# Single replacements in a minibinder against DUF192

The starting design is a 71-residue minibinder that meets its target, DUF192 from Gammaproteobacteria, with a short strand, a loop and two helices. The direction of every binding change below is a computed prediction, as is every structure, and none has been checked by measurement.

Target sequence: MGSTAVFAQQACVDTTTGLDAMQRKQITLTNDNGEEINLPVLVADNNFTRASGFQHICEYAIKRLFILFRYDHETHGSFHMNNVHAPLDLAVFNSMGKLIHLEYMQVYAEDYDKPLYTPPIPFQFALEATQDFFAKHHISVNGSYLKNFPKQ

Starting design: PAFFVDFKYYSIEILEKIIEDIEEQLEQLRKRLEESGGKDEILKIFIEEFENMLEEAKERYEEAKREKEKQ

In silico complex, binder last:
Amino acid sequence: MGSTAVFAQQACVDTTTGLDAMQRKQITLTNDNGEEINLPVLVADNNFTRASGFQHICEYAIKRLFILFRYDHETHGSFHMNNVHAPLDLAVFNSMGKLIHLEYMQVYAEDYDKPLYTPPIPFQFALEATQDFFAKHHISVNGSYLKNFPKQ
Amino acid sequence: PAFFVDFKYYSIEILEKIIEDIEEQLEQLRKRLEESGGKDEILKIFIEEFENMLEEAKERYEEAKREKEKQ
């Protein structure tokens, strides 16, 4: 596996056990304008993969990947950016696939607060993408939704 | 990002299933670390974080049981 060796918390890696455990699926979003957008995603569908997220992954890899957090039921909780090396936007969906909330997440700085990002209502799916992806594709609470709910 | 579960959100029954799932996953992760010869430092960090999550889930489970006994 490439040149990625972990020699300290300074180093990032191309992949982790968590990221490798995520299954690759295709999803379809409908944006605010009714346009369909097909995306390859990594599915975080168990407690370990959801706890792993993009932790320790190099920025260049983060920018090219999407993680879909998927739950079997409505959930509540917080997203954090510990050990995450690039900013990310998060689209949060209810059990019907409606986009209900957006979070805009920043890389934590050593001398600053490390905020948690807590969607204000229960949700069942969350899709993270590189910064500005959703805005560029007209994906928001104004009418966007997730049409394809990959199982298993 | 990575996700912190809000264990207070769940019923005792669902929380119990979550704990079982975490325990099963930890067993698999420990086997994977053993297979790597103990050399995967990031996996070690993940296992420790996941063990902390399990402890938090169990603490909430016991708290929820005590609350139910008061009813």

The binder's first residue, P1, tucks against target F69, F79, M105 and E128. Binder A2, F3 and F4 follow as a strand that pairs with the target strand around S78 and H80. The loop carrying D6, Y9 and Y10 then lies along target H73, T75 and H76. The helices cover a separate patch that includes target T17, N46, N47, F48 and Q55.

Each mutant is compared with the parent sequence, meaning the best design up to that point.

## F50L

Binder F50, in the second helix, packs against target N47 and F48. Consider shrinking it to leucine, a replacement that tends to improve predicted binding.

L50 stays against target F48, while binder M53 picks up the contact with N47. A smaller hydrophobic side chain may let the helix settle more comfortably on this patch. F50L is carried forward into the parent sequence.

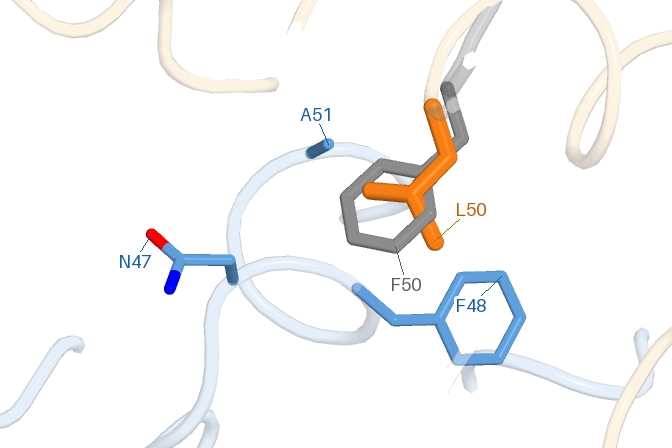
F50L beside target N47, F48 and A51, with the old side chain in gray, the new one in orange and target residues in blue. Only one of the repeated predictions is pictured each time, with dashes for its possible hydrogen bonds; the text follows the consensus of the predictions, so the two can differ.

## A2G

Binder A2 touches target A51, Q55 and H80 and pairs with H80 through backbone hydrogen bonding. With its methyl group removed, the A2G mutant looks like neither a better nor a worse binder than the parent sequence in the predictions.

G2 gives up the packing, and binder P1 loses its backbone bond to target F54, but the pairing with H80 survives. That pairing appears to matter more than the methyl group. Alanine stays.

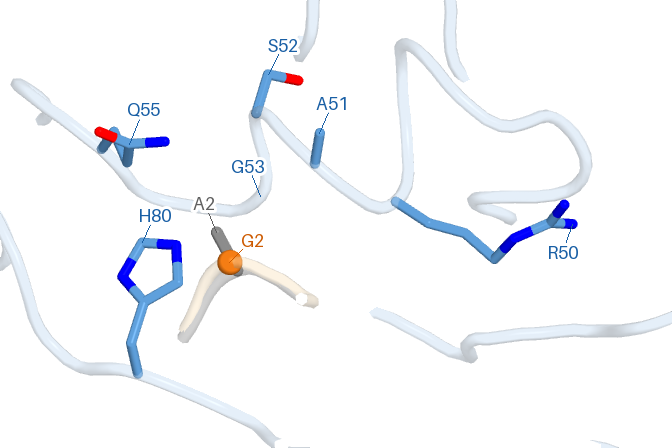
A2G among target R50, A51, Q55 and H80.

## A2Q

Glutamine puts a long polar side chain where binder A2 meets target A51, Q55 and H80. Against the target, the A2Q mutant is predicted to perform worse than the parent sequence.

Q2 now bonds to target R50 and Y71, which are normally neighbors of binder F3. P1 leaves target F54, F69 and F79 and takes over the pairing with H80. The strand seems to have slipped by one residue, perhaps because glutamine cannot fit in alanine's place.

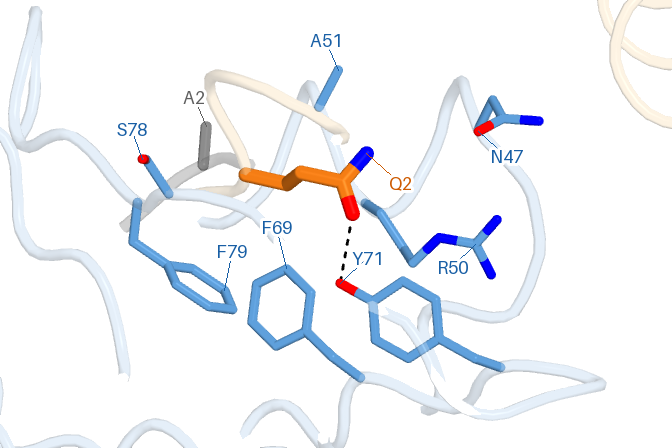
A2Q with target R50, A51, Y71 and F79.

## Q25E

Binder Q25, in the first helix, rests on target N46 and F48 and hydrogen-bonds to the F48 backbone. Engineered into the parent sequence, the Q25E replacement tightens predicted binding.

E25 keeps that bond and adds bonds to both the backbone and side chain of target N47, which binder L50 now touches too. Glutamate has the reach of glutamine, but both of its terminal oxygens accept hydrogen bonds, which probably suits the NH groups of this target segment. The parent sequence now carries F50L+Q25E.

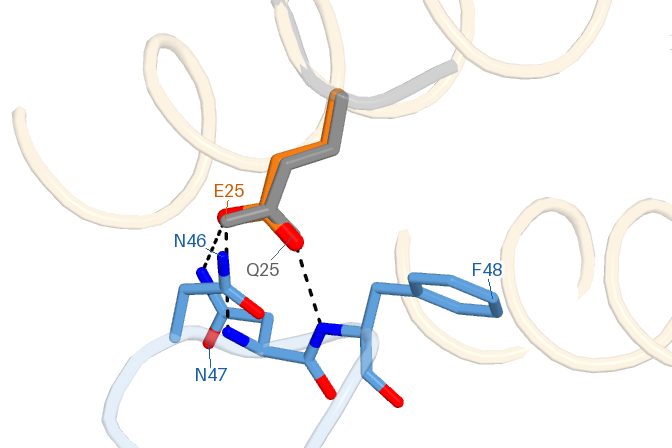
Q25E beside target N46, N47 and F48.

## A2I

Binder A2 still sits against target A51 and Q55 while pairing with H80. Consider isoleucine here, a branched hydrophobic replacement that tends to worsen computed binding.

I2 only grazes the target and no longer pairs with H80. Binder F3 loses its backbone bond to target R50, and P1 comes away from F69 and F79. Since both a polar and a nonpolar enlargement fare poorly while glycine is tolerated, size is the likely problem.

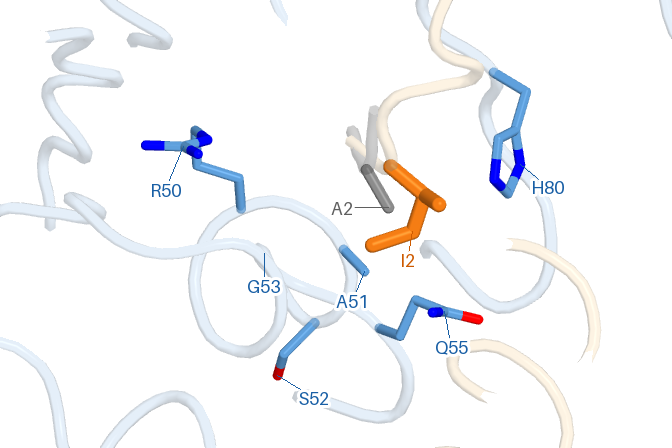
A2I among target R50, A51, Q55 and H80.

## E25Y

Binder E25 hydrogen-bonds to target N47 and the backbone of F48. With tyrosine in its place, the mutant looks like a worse binder than the parent sequence in the model.

Y25 packs on target N46 and F48 and bonds to N46, but the bonds to the target backbone are gone. Binder L43 and L50 also lose touch with target T17 and N47, respectively. A new bond from binder D21 to N47 apparently cannot make up for a well-placed carboxylate.

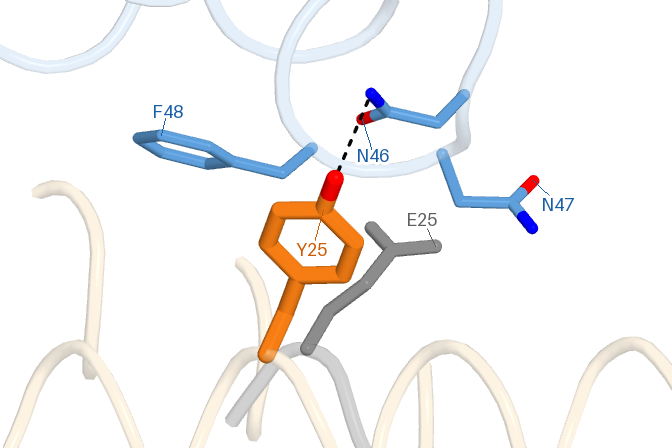
E25Y beside target N46, N47 and F48.

## Y9W

Binder Y9, in the loop, lies against target T75, H76 and P122. The Y9W mutant, with its larger ring system, is predicted to perform on par with the parent sequence.

W9 covers the same residues, although binder R32 loses contact with target T17 elsewhere. Either aromatic side chain seems able to span this surface, and the extra bulk finds no new partner. Tyrosine is kept.

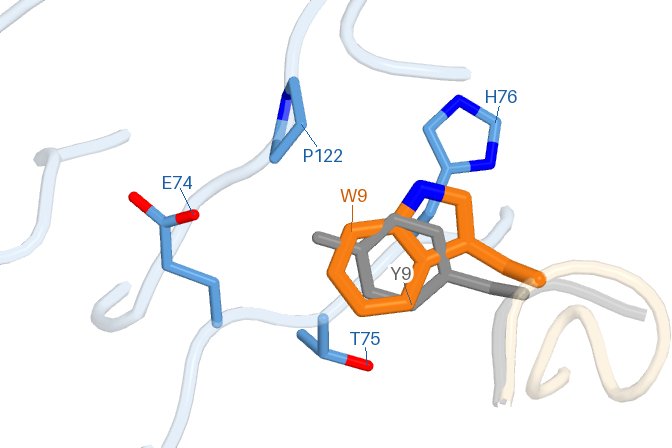
Y9W with target T75, H76 and P122.

## F3L

Binder F3 bonds to the backbone of target R50 and packs among R50, Y71, G77, S78, F79 and F123. Introduced into the parent sequence, F3L preserves modelled binding.

L3 keeps the backbone bond and most of the packing but no longer touches target S78 or F123, and binder Y10 parts from target H73. This largely aromatic pocket apparently accepts a hydrophobic side chain without a ring. With no gain, F3 remains.

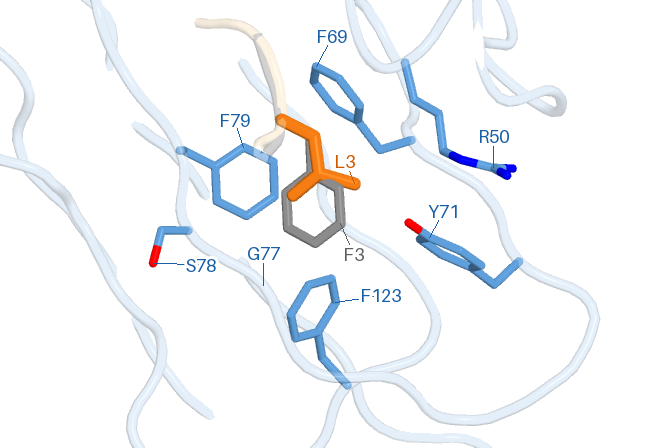
F3L among target R50, Y71, F79 and F123.

## F3M

Methionine offers a flexible alternative to binder F3 in the pocket lined by target Y71, F79 and F123. This replacement tends to leave predicted binding alone.

M3 holds the backbone bond to target R50, stays against those aromatic residues and reaches F69, while leaving G77 and S78. Binder Y10 gains a hydrogen bond to target H73. As with leucine, hydrophobic filling seems to count for more than exact shape. The parent sequence is unchanged.

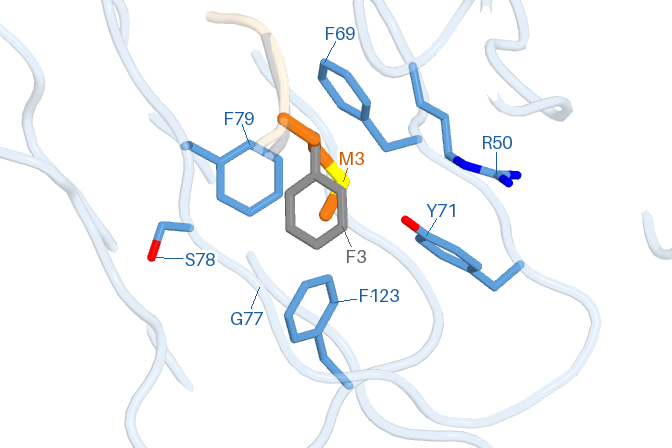
F3M among target F69, Y71, F79 and F123.

## R32K

Binder R32, in the first helix, leans on target T17. In the predictions, the R32K mutant looks neither stronger nor weaker than the parent sequence.

K32 makes the same contact. Both side chains are long and positively charged, so nothing here seems to require arginine's guanidinium group. The replacement is not adopted.

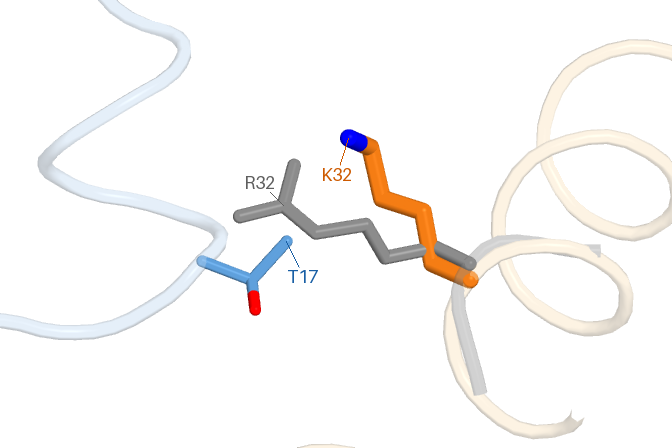
R32K next to target T17.

## L43I

Binder L43 packs on target T17 from the second helix. Although isoleucine is an isomer of leucine, the L43I mutant is expected to perform worse than the parent sequence.

I43 hardly reaches T17. Binder L50 loses target N47, while E25 gains packing on target F48. Isoleucine branches closer to the backbone, which may shorten its useful reach and nudge the helix out of position.

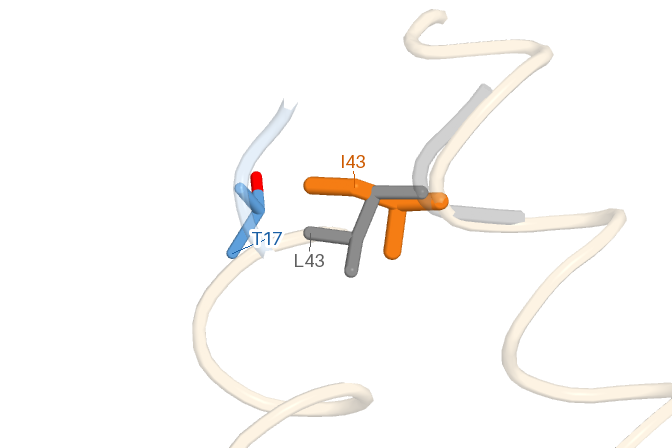
L43I next to target T17.

## F4D

Binder F4 pairs with the backbone of target S78 and lays its ring on H80 and L116. Engineered into the parent sequence, the small, charged F4D replacement preserves predicted binding.

D4 loses the ring's packing but keeps the backbone pairing. Elsewhere, binder F3 gains target T75 and R32 loses target T17. Tolerance of so drastic a change suggests that this position works mainly through its backbone. F4 is retained.

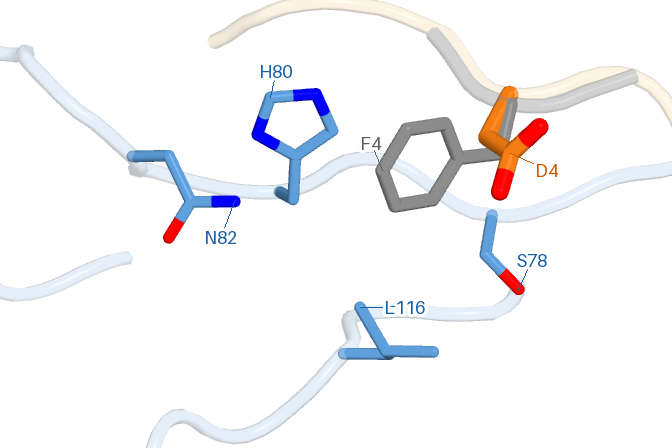
F4D with target S78, H80 and L116.

## F4H

Binder F4 rests its ring on target H80 and L116. Consider histidine, a smaller and more polar ring, which tends to leave computed binding where it was.

Like aspartate, H4 keeps only the backbone bond to target S78. This supports the idea that the side-chain packing is dispensable, and the parent sequence stands.

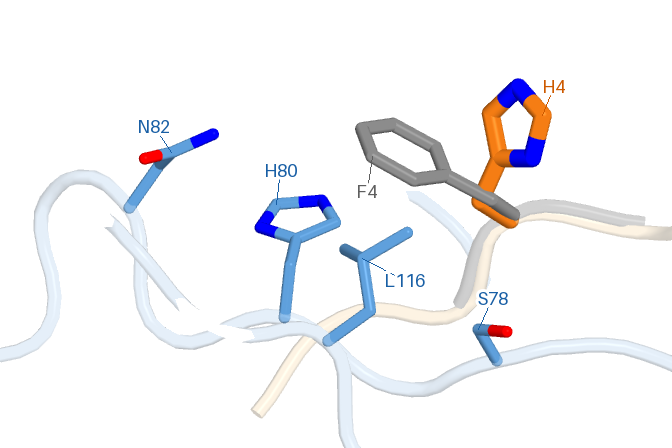
F4H with target S78, H80 and L116.

## A2G with E25 present

Binder A2, against target A51, Q55 and H80, is again replaced by glycine, this time in a parent sequence that includes Q25E. The mutant looks no better and no worse in predicted binding.

G2 again keeps the backbone pairing with H80, and this time binder P1 loses nothing. The methyl group seems optional in both backgrounds, and alanine is left in place.

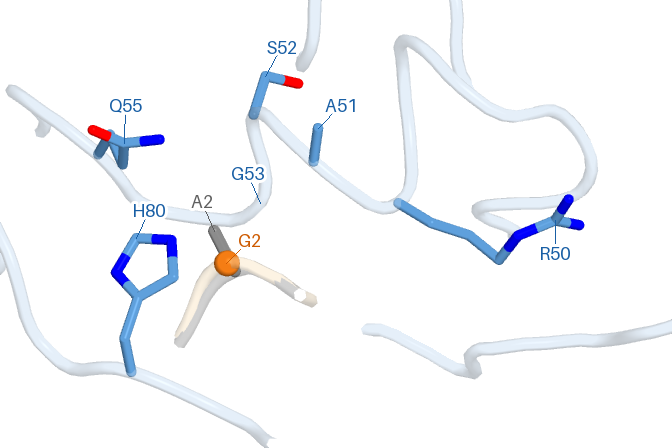
A2G near target A51, Q55 and H80.

## E25D

Binder E25 reaches the side chain of target N47 and the backbone of N47 and F48. Aspartate keeps the charge but is one methylene shorter. Against the target, the E25D mutant is modelled as performing worse than the parent sequence.

D25 merely packs on F48, with the hydrogen bonds gone, and binder L50 loses N47. Negative charge alone appears insufficient, since the carboxylate must also extend far enough to meet its partners.

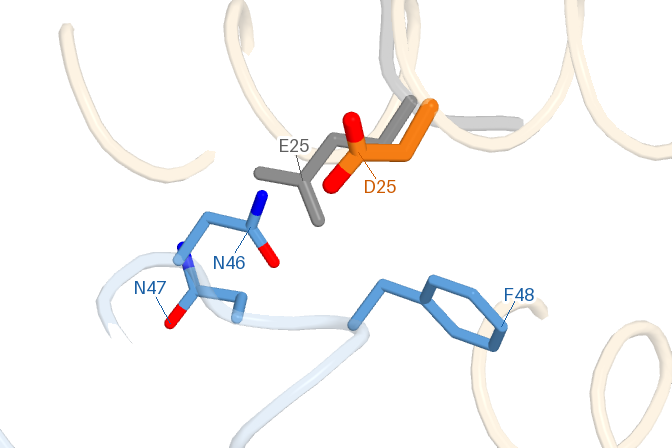
E25D beside target N46, N47 and F48.

## F4Y

Tyrosine adds a hydroxyl to binder F4, which packs on target H80 and L116 and pairs with S78. Built into the parent sequence, F4Y maintains predicted binding.

Y4 keeps those contacts and adds a hydrogen bond to target N82. The new bond may only replace one that water would otherwise supply. Adding side-chain contacts here matters as little as removing them, so phenylalanine stays.

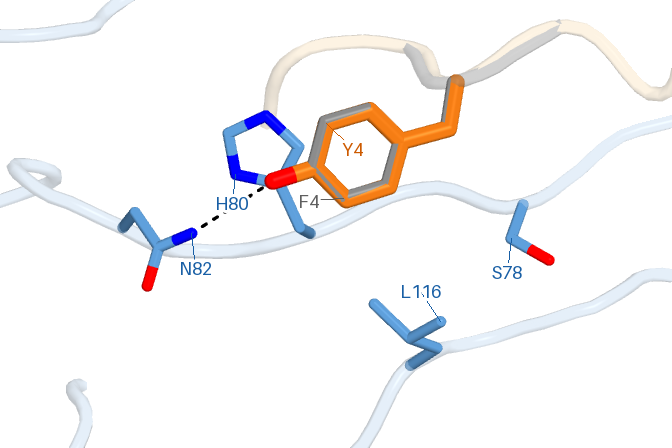
F4Y with target H80, N82 and L116.

## I22W

Binder I22, in the first helix, packs against target N47. Consider the much bulkier tryptophan, which worsens predicted binding by a wide margin.

W22 still touches N47, but binder L50 no longer does. Binder D40 gains a bond to target T17, and L43 gains packing on target F48. These changes do not explain so large a drop, though the big ring may disturb how the helices sit.

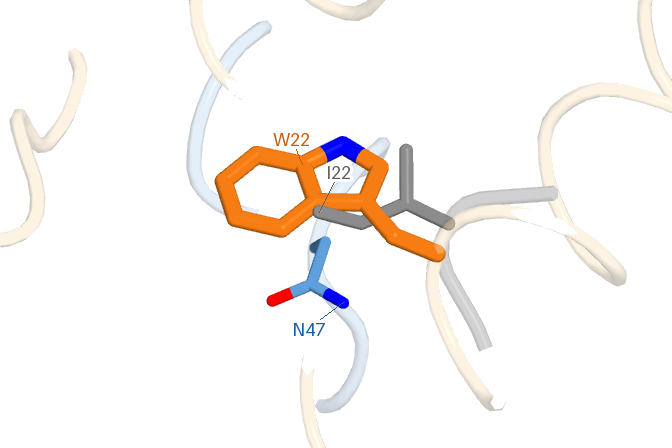
I22W next to target N47.

## Y9L

Binder Y9 spans target T75, H76 and P122. With leucine replacing the aromatic ring, the mutant looks like a weaker binder than the parent sequence in the model.

L9 touches only H76. Binder D6 loses its packing on H76 and P1 loses target F69, while binder I14 gains target H73. Given that tryptophan is tolerated, this surface probably needs a broad, flat side chain.

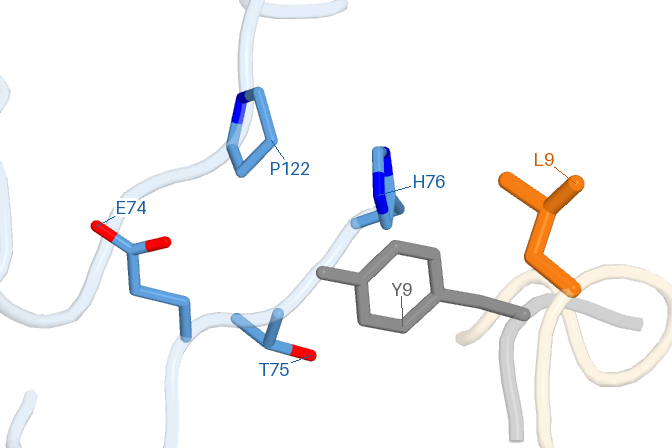
Y9L with target T75, H76 and P122.

## What the target wants from a binder

The best design overall is F50L+Q25E. Its predicted binding is far better than that of the starting design, and its interface is modelled with confidence.

Final design: PAFFVDFKYYSIEILEKIIEDIEEELEQLRKRLEESGGKDEILKIFIEELENMLEEAKERYEEAKREKEKQ

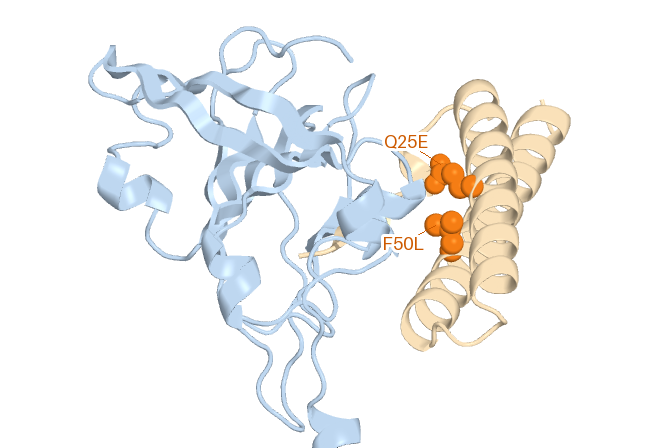
The final complex, with the target in pale blue, the binder in pale orange and the F50L and Q25E side chains as orange spheres.

The predictions favor a binder strand that keeps its backbone bonds to target R50, S78 and H80. Binder position 2 should be alanine or glycine, since larger residues there disrupt the pairing and displace P1. Position 3 suits a sizable hydrophobic side chain, while position 4 accepts varied chemistry. In the loop, position 9 favors an aromatic ring over leucine for covering target T75, H76 and P122.

On the helices, the predictions favor glutamate at binder position 25, with the length and hydrogen-bond acceptors to engage target N47 and the F48 backbone. Aspartate and tyrosine both miss those bonds. Leucine is preferred to phenylalanine at position 50 and to isoleucine at position 43, and position 32 takes arginine or lysine. Binder F46 also packs broadly around target F48, though its contribution is untested. Above all, the predictions argue against the bulk of tryptophan at binder position 22, beside target N47.